A nanobody against a TfoX/Sxy family protein

The target was a TfoX/Sxy family protein from Gammaproteobacteria.

Target sequence: MKLRDMKGLGPKTEQQLMAIGIQSPEDLKRIGAVPVFLQLQRTRGTAVSLNFLYALVGAIENKSWQEIAKTEKSRLIQELEGYKEFANHNQDGDSHFTW

Starting nanobody, numbered sequentially: QVQLVESGGGLVQAGGSLRLSCAVSGRTSFIFSVGWFRQAPGKEREFVATIIWIIGRTLYADSVKGRFTISRDTAKNMVFLQMNSLKIEDTALYYCAVALIGSPGGATEPSDYDYWGQGTQVTVSS

Here is the predicted structure of the unmutated complex.
Amino acid sequence: MKLRDMKGLGPKTEQQLMAIGIQSPEDLKRIGAVPVFLQLQRTRGTAVSLNFLYALVGAIENKSWQEIAKTEKSRLIQELEGYKEFANHNQDGDSHFTW
Amino acid sequence: QVQLVESGGGLVQAGGSLRLSCAVSGRTSFIFSVGWFRQAPGKEREFVATIIWIIGRTLYADSVKGRFTISRDTAKNMVFLQMNSLKIEDTALYYCAVALIGSPGGATEPSDYDYWGQGTQVTVSS
């Protein structure tokens, strides 16, 4: 099964995932949707909306992004904020991270 | 914050082998990838190899494929570069580098990496 065959994903998203070293559904599942979304958010041409995060979660869980948005939004926002808080606390005067 | 310490550099004959180590400390649960770069005198810092921390997927520069192997030990927070069949052209200062989750993609450019070690010198003699 290819990344593009996962529910809600297609060839464009597959190409974006492969560009950051994610080559299979198993890779995506092991890393997790939130870290992958954050990694893609910083690349040009990558969708940055929360709908894209919901699509990645839906691909892993075999659910529509609309269902994920209705049922999992608060949990996903909390997880996103955890990563952003860590990145901000690790700034030492160099602004490599802007989330 | 993440800190990096390279070791294992030195002088070696062409055709020989050397193993570099990179000790990674700090908040390692936020690492996306760890890479090796090198810089020879008068040249720009160039990509050597990278490994995605969680899944262990590797990527190599064409000039080192088949000769170098990057690996990691997630329990010890160590990354290694096994360098075999060394050539005079491999002489350089070798750096390890960490990209945090949410860093720019690409993995092969120095600007993709957030934290850098001080480097370890590798010198290959004829």

Every structure described here, and every gain, loss or tie in binding, was computed rather than measured.

Swapping I101Y into the starting nanobody was predicted to leave it a far weaker binder. I101, in CDR3, had packed against target P35, L38 and Y83, and the tyrosine variant could not be placed with confidence. The ring may have been too bulky for this hydrophobic site. The starting sequence remained the current lead.

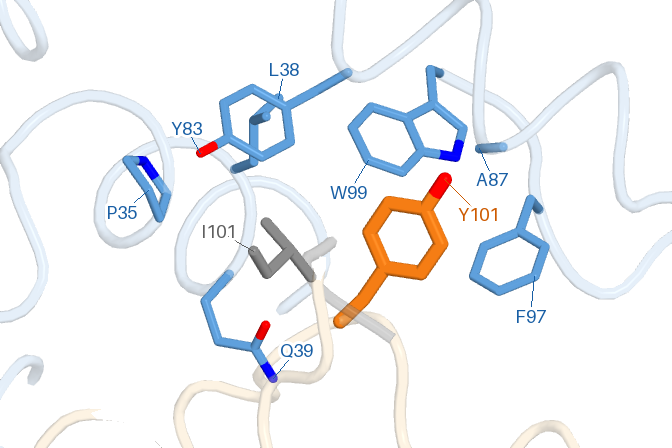
I101Y laid onto the earlier pose, with the old side chain gray, the new one orange and target residues, including P35, L38 and Y83, blue. Only one of the repeated predictions is pictured each time, with dashes for its possible hydrogen bonds; the text counts only contacts that most of the models share.

The F30R+I101L variant was expected to bind less strongly and was dropped. F30, in CDR1, had rested against target Y83 and F86. Arginine put a charge in place of that aromatic ring while leucine reshaped position 101, and no reliable pose emerged to show what either did.

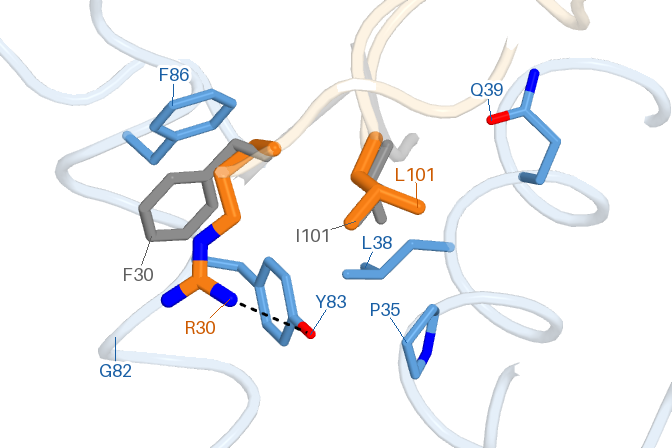
F30R and I101L near target P35, L38, Y83 and F86.

L100F+I101L+P104V made modelled binding much weaker. In the current lead, L100 leaned on target F86, while P104 only grazed target Q39 and R42. Altering two neighbouring packing residues and removing a proline could have distorted CDR3, though the design gave no dependable structure to check.

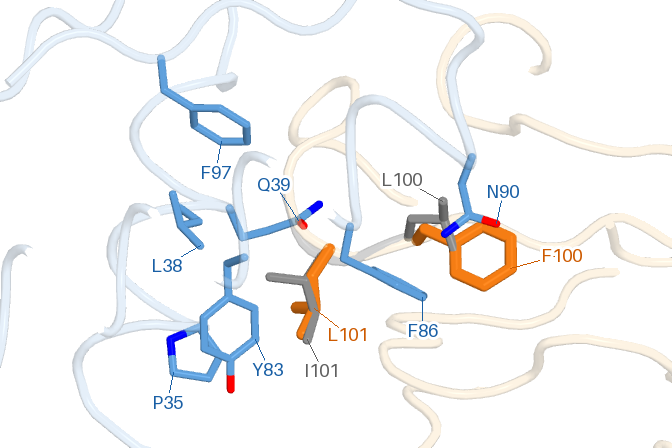
L100F and I101L with target P35, L38, Y83 and F86.

F30E+D114K likely disfavored complex formation, according to the prediction, and left the pose uncertain. D114, in CDR3, had no consistent target partner to lose. Glutamate at 30 seemed a poor substitute for a ring beside target Y83 and F86, but its effect was not separated from the lysine's.

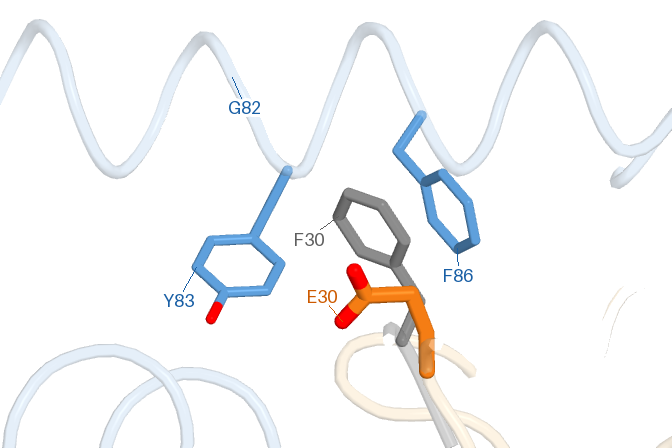
F30E beside target G82, Y83 and F86.

Introducing G102E+S103D gave a far weaker predicted binder with no settled pose. Both original CDR3 residues had hydrogen-bonded to target Q39 through their backbones. Such bonds depend on loop shape, which losing glycine and adding two adjacent negative charges may have upset.

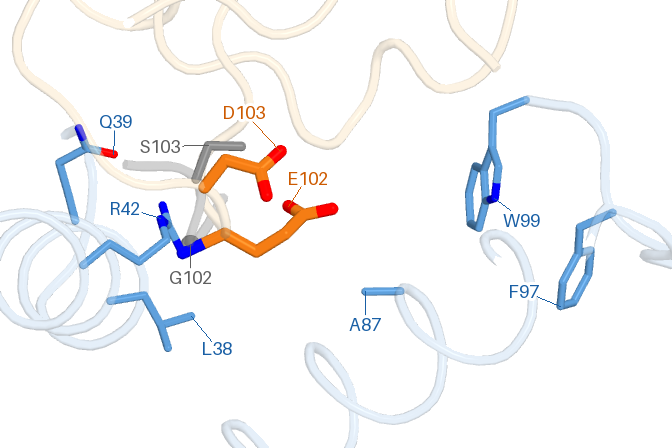
G102E and S103D near target L38, Q39 and R42.

The I101L variant was computed to bind far less strongly, and its position on the target was unresolved. Leucine matches isoleucine in size and is similarly hydrophobic, but branches one carbon farther from the backbone. This single change suggested that the site formed by target P35, L38 and Y83 was selective for shape.

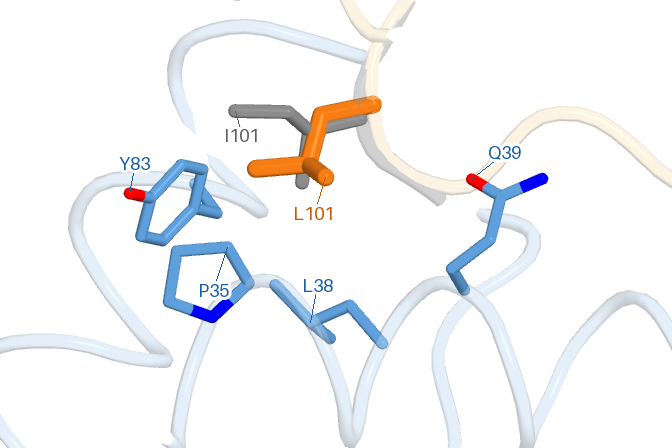
I101L among target P35, L38, Q39 and Y83.

R27Q+D114F made little difference to predicted binding. Glutamine at CDR1 position 27 lay against target F86 as arginine had, so that contact apparently needed no charge. The new F114 reached target Q91, and binder Y115 settled against target N90. The extra contacts brought no net benefit, and the starting sequence stayed the current lead.

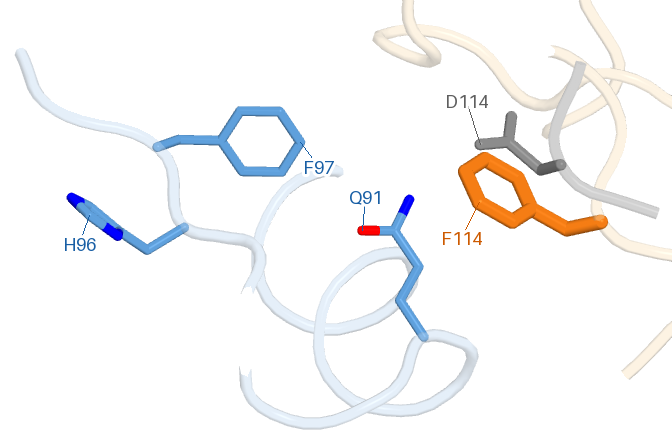
D114F with target Q91, H96 and F97.

F32W+I101P+Y115R was predicted to favor complex formation greatly and became the current lead. In CDR1, F32 had packed only against target Q39, whereas W32 also reached I20, I22, I31, P35 and V36, a hydrophobic patch suited to a broad indole ring. P101 kept isoleucine's contacts with target P35, L38 and Y83, perhaps while stiffening the loop. R115 rested on target N90, which tyrosine had only brushed.

Elsewhere, binder Q1 gained packing with target N90 and a hydrogen bond to the H89 backbone, and binder V2 met target F86. Binder S103 lost its backbone bond to target Q39. The tryptophan offered the most visible explanation, but none of the three changes was tested alone.

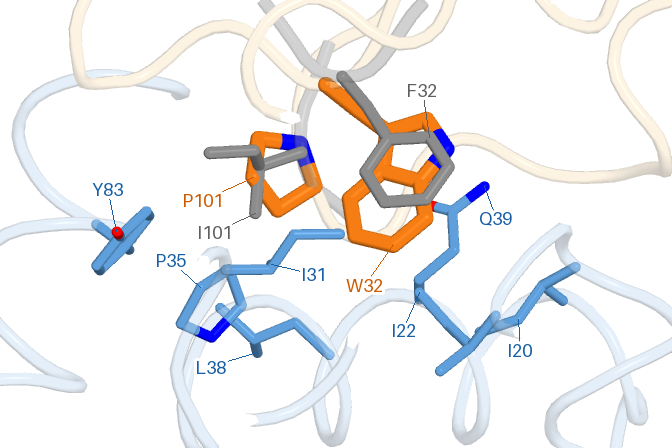
F32W and I101P with target I20, I22, I31, P35, L38 and Y83.

Adding F30R+G102N+S103I to this new lead left a weaker predicted binder, which was not kept. The arginine preserved packing with target G82, Y83 and F86 and hydrogen-bonded to the G82 backbone, while I103 remained peripheral. N102 lost glycine's backbone bonds to target Q39 and R42, and binder Q1 stopped packing against target N90. Those losses may have outweighed the gains, which included a salt bridge from binder R115 to target D92.

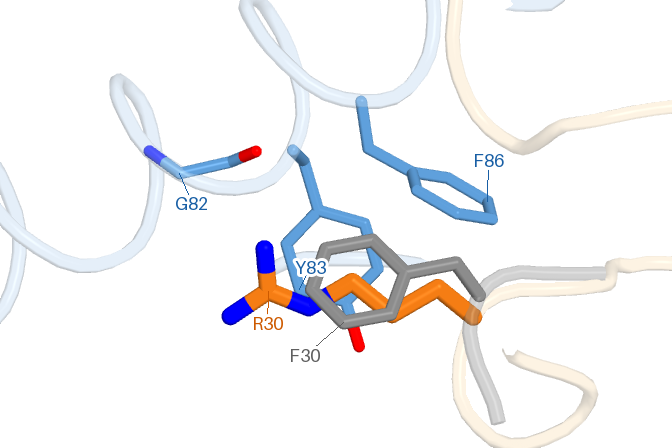
F30R against target G82, Y83 and F86.

The R57E+S103V variant was expected to bind much less strongly and had no trustworthy pose. R57, in CDR2, had formed a salt bridge with target D27 and hydrogen bonds to target Q23 and the G21 backbone. Glutamate could not donate those bonds and would tend to repel D27, a likelier cause than the change at the marginal S103.

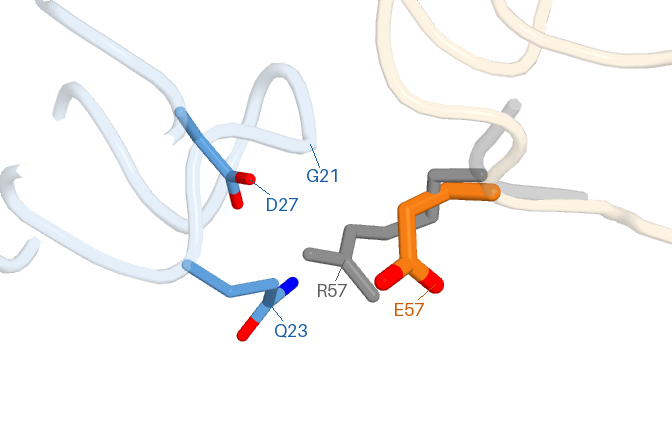
R57E near target G21, Q23 and D27.

W32T+G102I+R115Q made computed binding far weaker, with no clear placement on the target. Threonine was presumably too small to cover tryptophan's patch, and isoleucine may have restricted the backbone at 102. The arginine resting on target N90 was replaced too, so the cause could not be narrowed down.

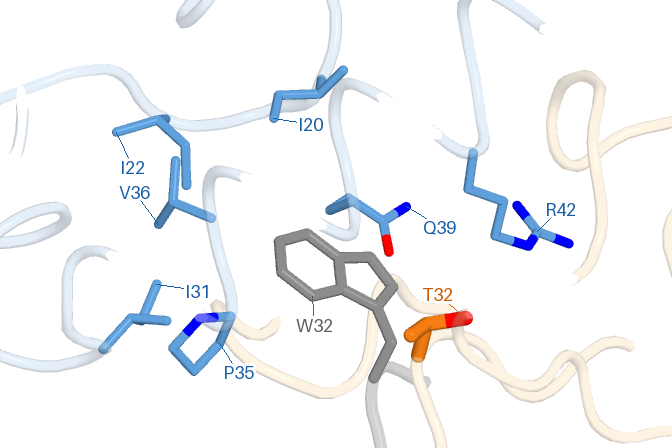
W32T with target I20, I22, I31, P35 and V36.

I55Y+G102Y strongly disfavored complex formation in the modelling. I55, in CDR2, had fitted against D27, R30 and I31 on a target helix, and G102 had bonded to target Q39 and R42. A tyrosine could have crowded either spot, although no credible pose was available to confirm it.

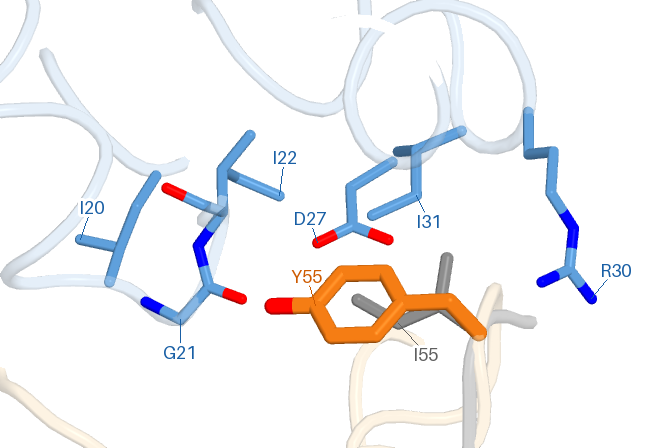
I55Y laid onto the earlier pose, beside target D27, R30 and I31.

Swapping in W32L+P104W was predicted to leave a much weaker binder, of uncertain orientation. Leucine kept position 32 hydrophobic but offered less surface than the indole. Tryptophan at 104 added bulk and removed a backbone constraint where proline had scarcely met target R42. Either could have hurt.

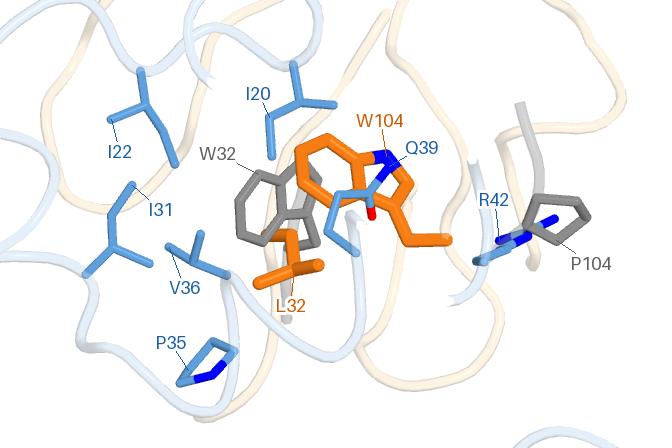
W32L and P104W near target I31, P35, Q39 and R42.

The W32F+P101L variant was computed to bind far less strongly and could not be positioned reliably. It restored the phenylalanine that had packed only against target Q39, and put leucine where it had already fared badly. Keeping R115 was not enough to offset the pair.

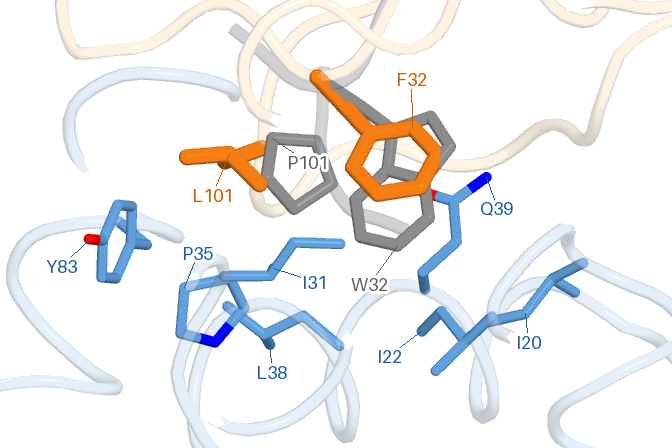
W32F and P101L with target I31, P35, L38, Q39 and Y83.

R57M+P101L made predicted binding much weaker, leaving no well-defined complex. Methionine has much of arginine's length but no charge to pair with target D27. Since leucine at 101 had been damaging alone in the starting nanobody, methionine's share of the loss was unclear.

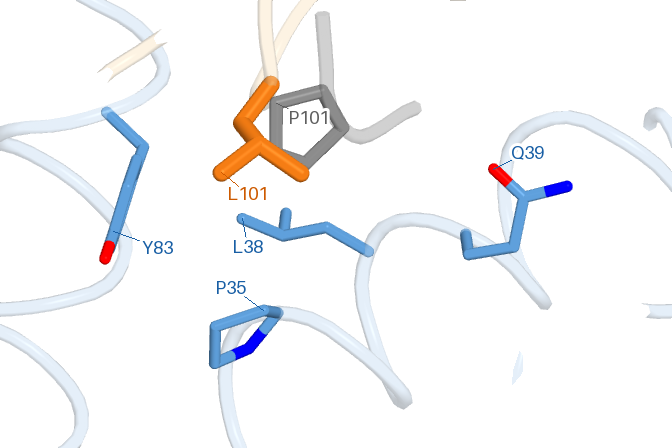
P101L among target P35, L38, Q39 and Y83.

R57K+G102D was expected to disfavor complex formation heavily, and no firm pose was found. Lysine kept the positive charge but lacked the branched guanidinium group that plausibly let arginine engage target G21, Q23 and D27 together. Aspartate at 102 may equally have disturbed the backbone bonds to target Q39 and R42.

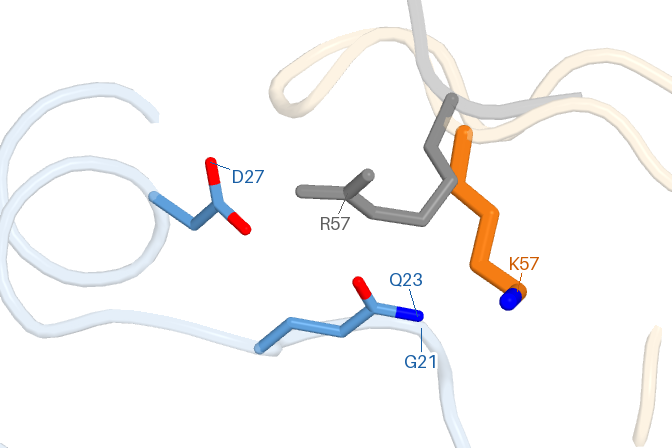
R57K laid onto the earlier pose, near target G21, Q23 and D27.

Introducing R57Y+L100I+G102R produced a far weaker binder in the prediction. It removed the salt bridge to target D27, altered the branching of a side chain lying on target F86, A87 and N90, and replaced the loop glycine. Without a dependable structure, these effects could not be told apart.

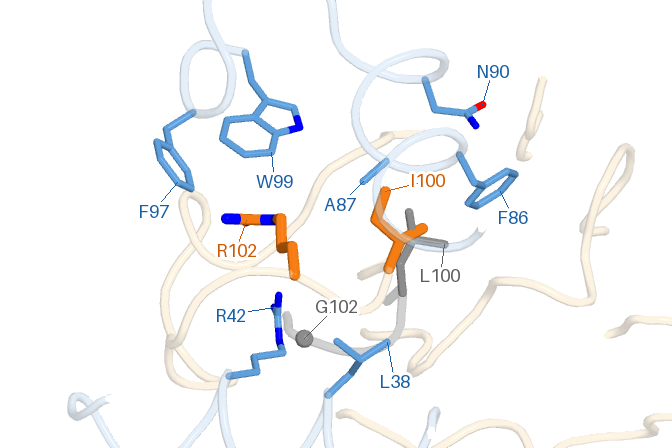
L100I and G102R with target L38, R42, F86, A87 and N90.

The I54K+D114R variant was predicted to bind more strongly and became the current lead. In CDR2, K54 still lay against target I31 but gave up isoleucine's packing and backbone bond with target R30. D114 had only skimmed target N90 and Q91, whereas the longer R114 hydrogen-bonded to the target A87 backbone. That reach may have helped, though neither change was isolated.

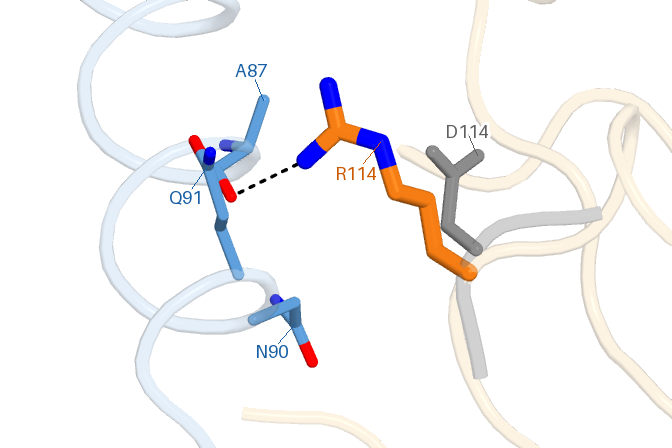
D114R beside target A87, N90 and Q91.

D112G made modelled binding stronger and was carried forward. Neither aspartate nor glycine at this CDR3 position held a steady contact with the target, so direct contacts did not explain the gain. Removing a negative charge or freeing the loop might have acted indirectly.

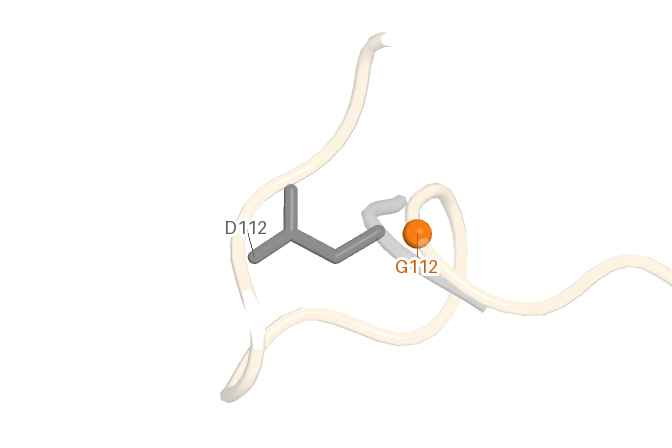
D112G, with no target residue close enough to be drawn.

The best design overall was F32W+I54K+I101P+D112G+D114R+Y115R, predicted to bind far more strongly than the start, with a confidently modelled interface.

Final sequence: QVQLVESGGGLVQAGGSLRLSCAVSGRTSFIWSVGWFRQAPGKEREFVATIIWKIGRTLYADSVKGRFTISRDTAKNMVFLQMNSLKIEDTALYYCAVALPGSPGGATEPSGYRRWGQGTQVTVSS

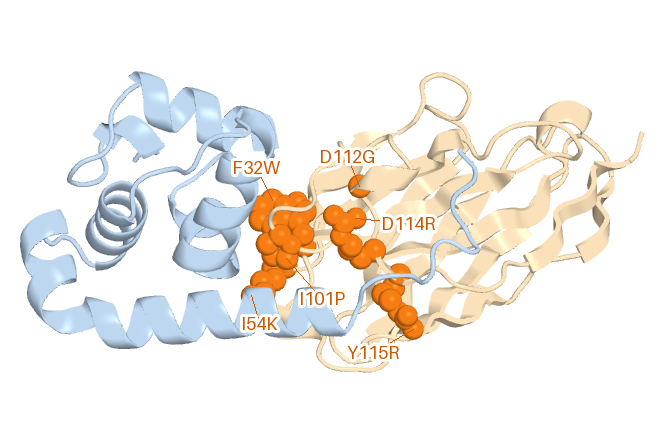
The whole final complex, with the target pale blue, the binder pale orange and the side chains that differ from the start as orange spheres.

The predictions favored a closely fitted hydrophobic centre: tryptophan at binder position 32 over target I20, I31, P35 and V36, and a compact residue at 101, proline in the best design, against target P35, L38 and Y83. Around it, aromatic F30 and aliphatic L100 covered target F86, and I55 sat against target D27, R30 and I31. Polar anchors came from R57, paired with target D27, and the G102 backbone, bonded to target Q39. At the edges, the favored designs carried basic residues at 54, 114 and 115 and glycine at 112, though only the glycine was tested alone.

The predictions argued most directly against leucine or tyrosine at 101. Every design that shrank W32 or replaced F30, I55, R57, L100 or G102 also fared worse, although always with other changes present.